A phenylalanine on one of the target's helices lies at the heart of this site, where two loops of the binder meet. The target is a DUF6988 family protein from Vibrionaceae, possibly a single domain of it, and the binder is a 124-residue nanobody.

Target sequence: MADFQDLIRSCNGLISQIKVKHSPRNATAVALMDLCYEHSASIDILCQQKRYGAAAALFRPCVEAYIRGAWVLYCATDSQVDETINGTKKGKPLSSLVAELSQYEATYEFLNQYAKTRLKNTLDSLSHGTSVQILNRFDGKSVRFIADDDVVRTLLREACFFALLSHSAIAEIAQDQSLEAKVLCLFDDMMKCV

Starting nanobody: DVQLVESGGGLVQPGGSLRLSCAYSGSTSGIYSMDWYRQAPGKERELVAGINRLFPWDADSTNYADSVKGRFTISRDSAKNTVYLQMNSLKPEDTAVYYCNAKTYFSISGGNYWGQGTQVTVSS

Backbone model:
Amino acid sequence: MADFQDLIRSCNGLISQIKVKHSPRNATAVALMDLCYEHSASIDILCQQKRYGAAAALFRPCVEAYIRGAWVLYCATDSQVDETINGTKKGKPLSSLVAELSQYEATYEFLNQYAKTRLKNTLDSLSHGTSVQILNRFDGKSVRFIADDDVVRTLLREACFFALLSHSAIAEIAQDQSLEAKVLCLFDDMMKCV
Amino acid sequence: DVQLVESGGGLVQPGGSLRLSCAYSGSTSGIYSMDWYRQAPGKERELVAGINRLFPWDADSTNYADSVKGRFTISRDSAKNTVYLQMNSLKPEDTAVYYCNAKTYFSISGGNYWGQGTQVTVSS
């Protein structure tokens, strides 16, 4: 647990000086990737405060921000980028975004299976006040969230993974080889903890 | 960037065996999928076998084209950074150039890498 949290925290400030070619597409993609990291960092903070229900509820927004950022970068038309910025149309379902990404680049195929299996079943349950969240608030005589250490570890590990993916995407947008190298080093460190 | 080098191809009689190797190097920690494809003359490239995982900490899963199931086995030796394709009971229709492919979570321009290919010829 501490190792994944340390890695999430190590991403703090890495993009504060990053330079990106100005365009609505790049600005929107970077903002969504930064939002992905903000959610990962918030999951870390909430877990430190033992607020596990709130931490778990942030994981779907975390992953969705990453997927939408990648879709904006590679798949969205200029008109769809403007619609995303302005909020003038309801966004596409997550499954549609992943399908388009998978057709664009084979490297995104892992998201398709993740969305169909773990993400949908786990995140919908955790985000919507389902029986899992309600039942985890009983211990016989008091009401509070009780989380298994394995569940918390899994949450932090997956949050760490998406924190690194978001920074790799920003490095790509900025064409910043130094940042990409740092992200790959952090990924190697994550693999030592798994 | 990921570099892939295939080896182990050659000429073999029907019913024989070969083991192909794909050595991978470079930025390899993010590889989530390694696949073997083949392309016979005048045909489209087709998937033969794959070894992949969802997250880096998940167990590997394997898949095979129906035409090679039971005869070919894909495996990985992570200590040697090598993926193998053990090909048994070879048939003339297995004659093709075999290509190694790797997909990563991280890369500029898609994270999809190919080797140069190795020729397998099954002939009397």

Residues are numbered sequentially along each chain, not by an antibody scheme. That central residue is the target's Phe161, contacted by Phe55, Pro56 and Trp57 of the binder's CDR2 and Tyr105 of its CDR3. Every structure and outcome here is computed, and none is measured at the bench.

## Position 27 in CDR1

What does S27N do where the binder's serine only grazes the target's Leu184? The variant scores level with the starting design and is set aside. Asparagine makes the same faint contact, so this position probably contributes little.

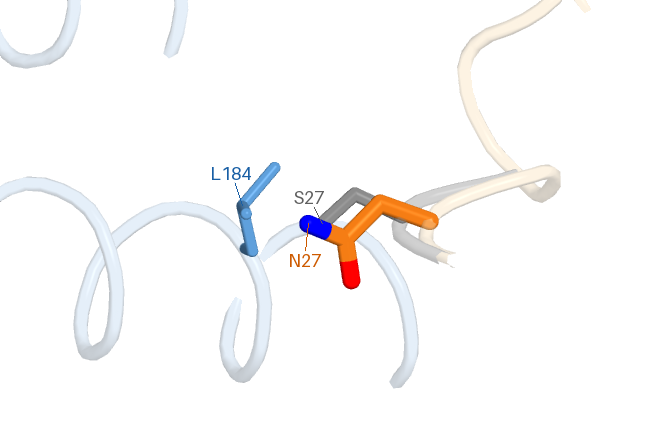
S27N near the target's Leu184, with the old side chain gray, the new one orange and target residues blue. Here and below, any dashes link polar atoms that lie close in one sampled model; the text counts only contacts that most of the models share.

## Position 108 in CDR3

The binder's Ile108 rests against the target's Glu172; does I108L matter? It is predicted to boost binding, and the variant becomes the best design so far. Leucine also reaches the target's Ala171, Gln177 and Glu180, while the binder's Lys103 and Tyr105 pick up target Glu109 and Leu165, respectively. Branching farther from the backbone may help the loop settle.

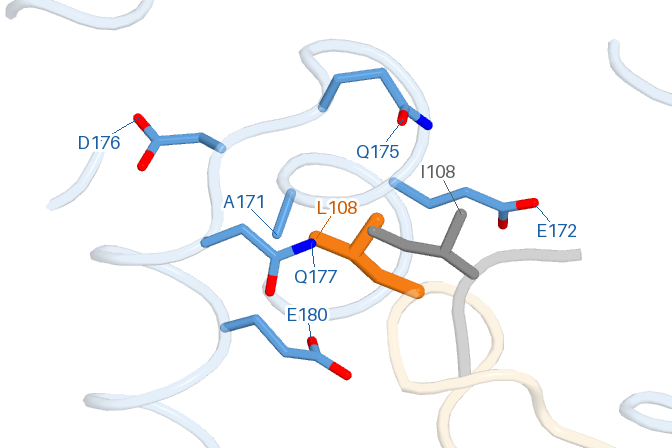
I108L with the target's Ala171, Glu172, Gln177 and Glu180.

## Position 54 in CDR2

How does L54M fare where leucine lies against the target's Phe110, Gln113 and Tyr114? Predicted binding hardly moves, and leucine stays. Methionine meets the same residues, suggesting that this largely aromatic patch accepts either hydrophobic shape.

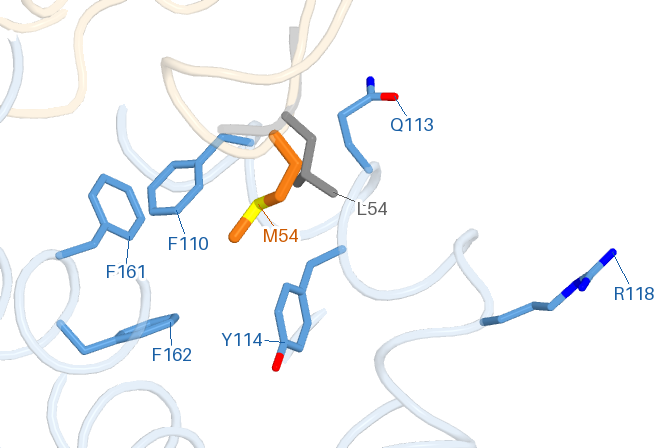
L54M beside the target's Phe110, Gln113 and Tyr114.

## Position 106 in CDR3

What follows from F106E, which replaces a ring touching the target's Ser168, Leu184 and Phe187? The modelled interaction gets much weaker, and the swap is dropped. The glutamate still meets Leu184 and Phe187, and its backbone hydrogen-bonds to Ser168, but the binder's Lys103, Tyr105 and Leu108 lose contacts. Burying a charge among nonpolar side chains is the likely cost.

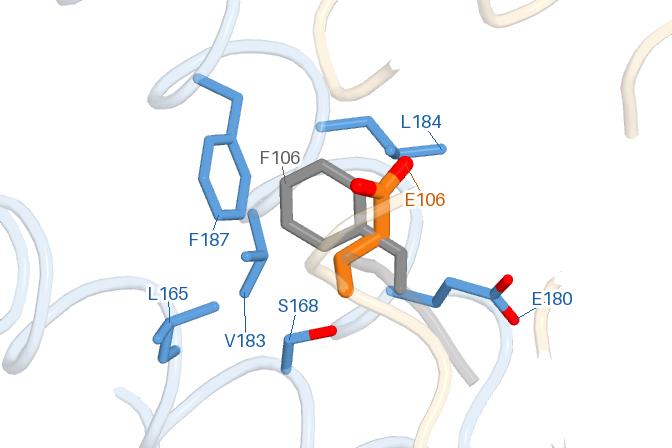
F106E among the target's Leu165, Ser168, Leu184 and Phe187.

## Position 107 in CDR3

The binder's Ser107 hydrogen-bonds to the target's Glu172, so what does S107D bring? It is expected to reduce affinity and is not kept. Aspartate loses that bond and just brushes the target's Thr107, while the binder's Leu108 shifts toward target Tyr74, Tyr108 and Ala169. Repulsion from Glu172 plausibly displaces the loop.

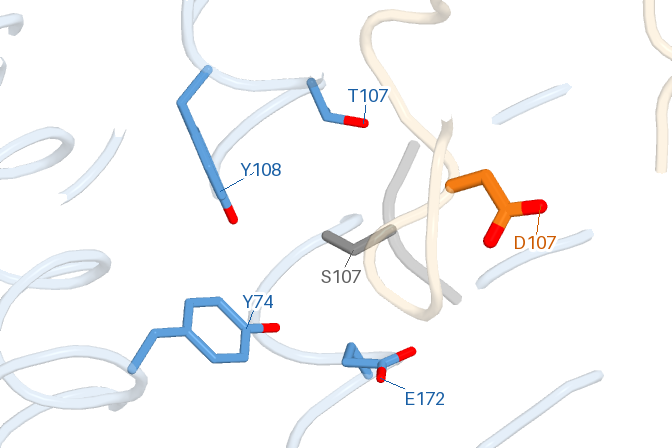
S107D with the target's Tyr74, Thr107, Tyr108 and Glu172.

## Position 105 in CDR3

What is the effect of Y105M on a tyrosine that spans the target's Phe110, Phe161, Leu165 and Phe187? The variant scores far below the best design so far, so tyrosine remains. Methionine holds only Phe110 and Phe161, and the binder's Trp57, Lys103 and Leu108 also lose contacts. A flexible chain probably cannot fill this aromatic hollow as a flat ring does.

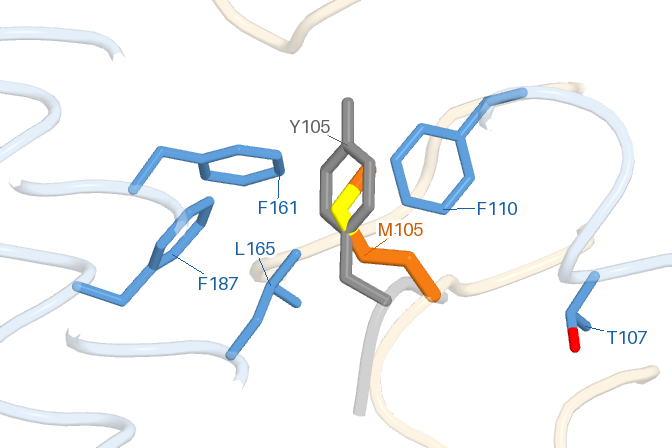
Y105M amid the target's Phe110, Phe161, Leu165 and Phe187.

## Position 55 in CDR2

The binder's Phe55 contacts the target's Tyr114, Arg118, Glu158 and Phe161; what comes of F55L? It is expected to enhance affinity and joins I108L in the best design so far. Leucine keeps the same partners. Elsewhere, the binder's Thr104 backbone gains a hydrogen bond to target Thr107, while binder Tyr32, Lys103 and Tyr105 each give up a contact. The smaller side chain may fit more easily, though the contacts do not explain the gain.

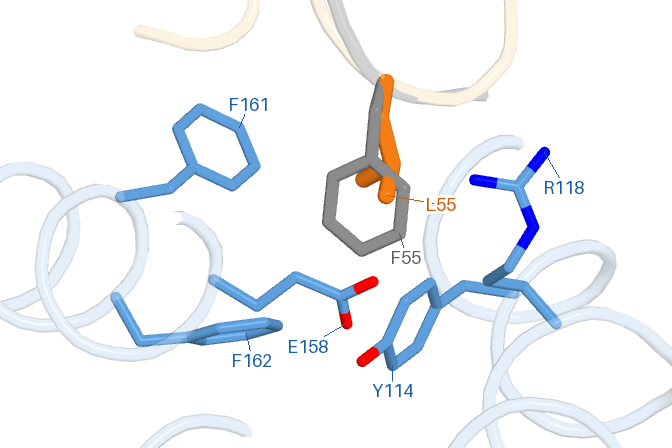
F55L with the target's Tyr114, Arg118, Glu158 and Phe161.

## Proline at position 108

What does L108P do where leucine lies along the target's Glu172, Gln177 and Glu180? The variant scores about even with the best design so far, and leucine stays. Proline only skims Glu172, so leucine's wider reach seems dispensable and is unlikely to be the whole reason for its edge over isoleucine.

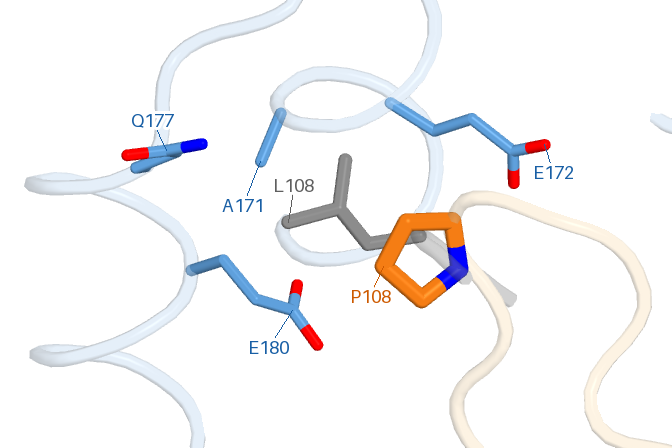
L108P near the target's Glu172, Gln177 and Glu180.

## Lysine at position 107

How does S107K compare with the serine's hydrogen bond to the target's Glu172? It is expected neither to help nor to hurt, and is not adopted. Lysine forms a salt bridge with Glu172 and lies against the target's Tyr74, Glu105 and Thr107. The cost of desolvating and ordering a long, charged chain may cancel these gains.

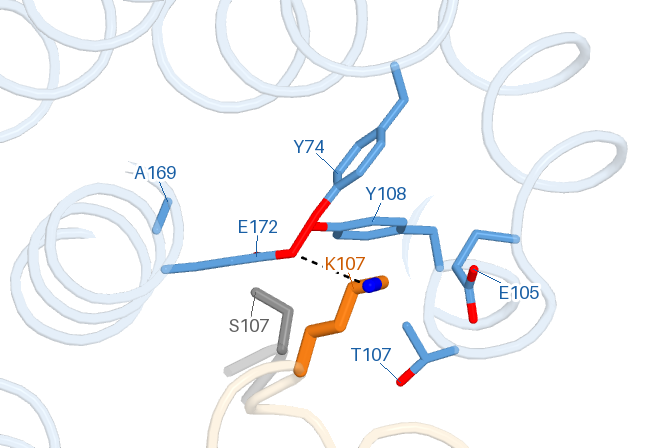
S107K with the target's Tyr74, Glu105, Thr107 and Glu172.

## Asparagine at position 105

With the binder's Tyr105 now resting on the target's Phe110 and Phe161, what does Y105N do? It is predicted to diminish binding and is discarded. Asparagine touches both rings, and the binder's Phe106 now reaches Phe161 too. As with methionine, keeping these partners is not enough, which suggests that the tyrosine's broad aromatic face matters.

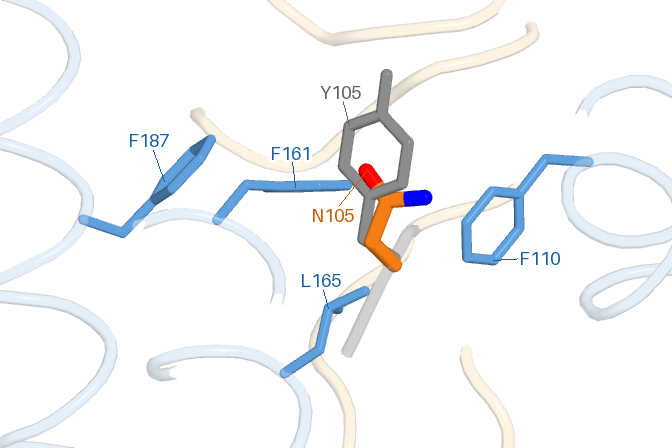
Y105N beside the target's Phe110 and Phe161.

## Position 32 in CDR1

The binder's Tyr32 leans on the target's Phe110 and hydrogen-bonds to the backbone of target Thr107; what happens with Y32F? The modelled interaction is about as strong as before, and tyrosine is retained. Phenylalanine contacts both residues without that bond, and the binder's Thr104 also loses its backbone bond to Thr107. The hydroxyl appears to add little.

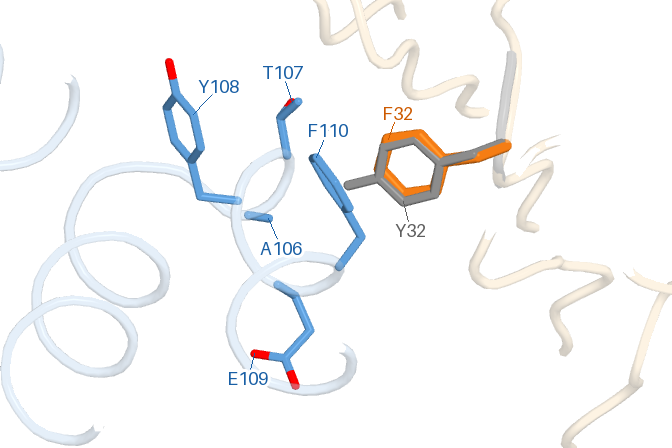
Y32F with the target's Thr107 and Phe110.

## Position 109 in CDR3

Does S109R matter at a serine with no lasting hold on the target? Predicted affinity is essentially unchanged, and the swap is left out. Arginine finds no steady partner either, which probably explains this, although hydrogen bonds appear from binder Tyr32 to the target's Ala106 backbone and from the binder's Leu108 backbone to target Glu172.

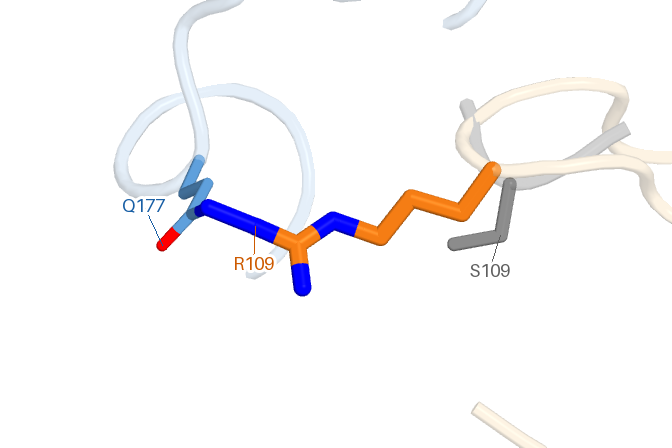
S109R with the target's Gln177.

## Leucine at position 106

The binder's Phe106 now sits among the target's Leu165, Ser168, Val183, Leu184 and Phe187; how does F106L fare? It scores on a par with the best design so far, which keeps phenylalanine. Leucine retains Ser168, Leu184 and Phe187, and the binder's Ser29 and Pro56 slip off Phe187. Its backbone hydrogen-bonds to Ser168 just as glutamate's does, so the difference between those variants likely lies in leucine being nonpolar.

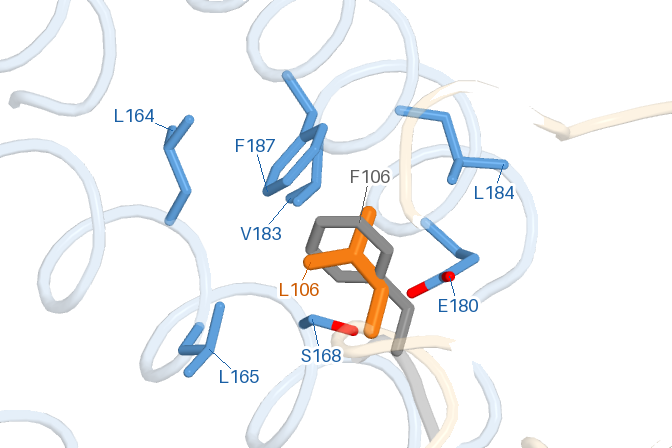
F106L among the target's Leu165, Ser168, Val183, Leu184 and Phe187.

## Aspartate at position 54

What does L54D do where leucine now covers the target's Phe110, Gln113, Tyr114 and Arg118? It is expected to hurt binding, and leucine stays. Aspartate hydrogen-bonds to Gln113 but leaves the others, and the binder's Leu55 loses target Glu158. The new bond apparently cannot replace the hydrophobic cover that leucine or methionine provides.

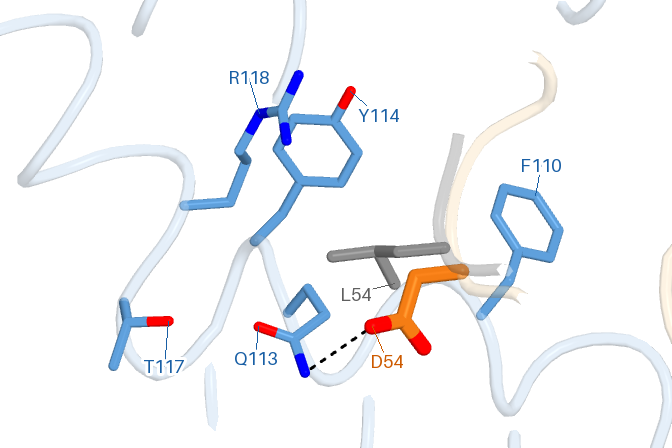
L54D with the target's Phe110, Gln113, Tyr114 and Arg118.

## Alanine at position 107

What follows when S107A removes the hydroxyl that bonds to the target's Glu172? Predicted binding holds steady, and the swap is not carried forward. Alanine only lightly touches the target's Tyr74, Tyr108, Ser168 and Glu172. The bond thus seems optional, which points to negative charge as the trouble with aspartate here.

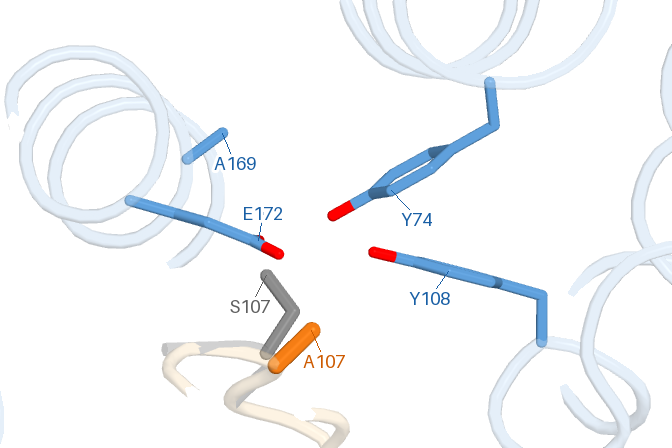
S107A near the target's Tyr74, Tyr108 and Glu172.

## Valine at position 108

How does L108V compare with leucine's contacts to the target's Glu172, Gln177 and Glu180? The two score about alike, and leucine remains. Valine lets go of Gln177, keeps both glutamates and adds a hydrogen bond from its backbone to Glu172. It branches like isoleucine yet matches leucine, so branching alone cannot explain the preferences here.

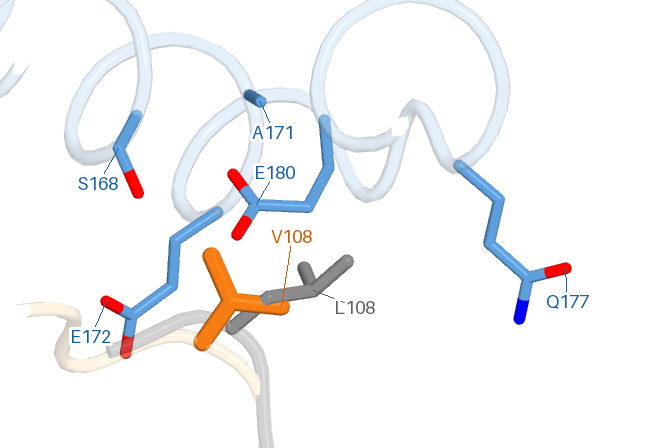
L108V with the target's Glu172, Gln177 and Glu180.

## The resulting design

The best design overall carries F55L/I108L. It scores above the starting nanobody, and its interface is predicted with confidence.

Final nanobody: DVQLVESGGGLVQPGGSLRLSCAYSGSTSGIYSMDWYRQAPGKERELVAGINRLLPWDADSTNYADSVKGRFTISRDSAKNTVYLQMNSLKPEDTAVYYCNAKTYFSLSGGNYWGQGTQVTVSS

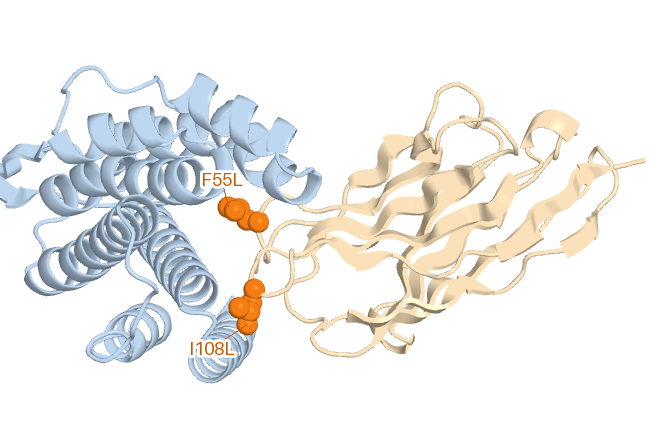
The whole final complex, with the target pale blue, the binder pale orange and the side chains changed by F55L/I108L as orange spheres.

## What does this target want from a binder?

The predictions favor nonpolar cover over the target's Phe110, Tyr114, Phe161, Leu184 and Phe187. On the binder, that means tyrosine at 105, phenylalanine or leucine at 106, leucine or methionine at 54, and leucine over phenylalanine at 55. At 108, leucine is preferred to isoleucine, with valine and proline doing about as well.

The binder's Pro56 and Trp57 also lie on Phe161, and its Asp58 forms a salt bridge with target Arg118, but their importance is untested. Binder positions 27, 32 and 109 tolerate the swaps tried, and 107 accepts serine, alanine or lysine.

The models argue against acidic side chains at binder positions 54, 106 and 107, and against trading the ring at 105 for methionine or asparagine. An added hydrogen bond or salt bridge does not in itself bring a predicted gain.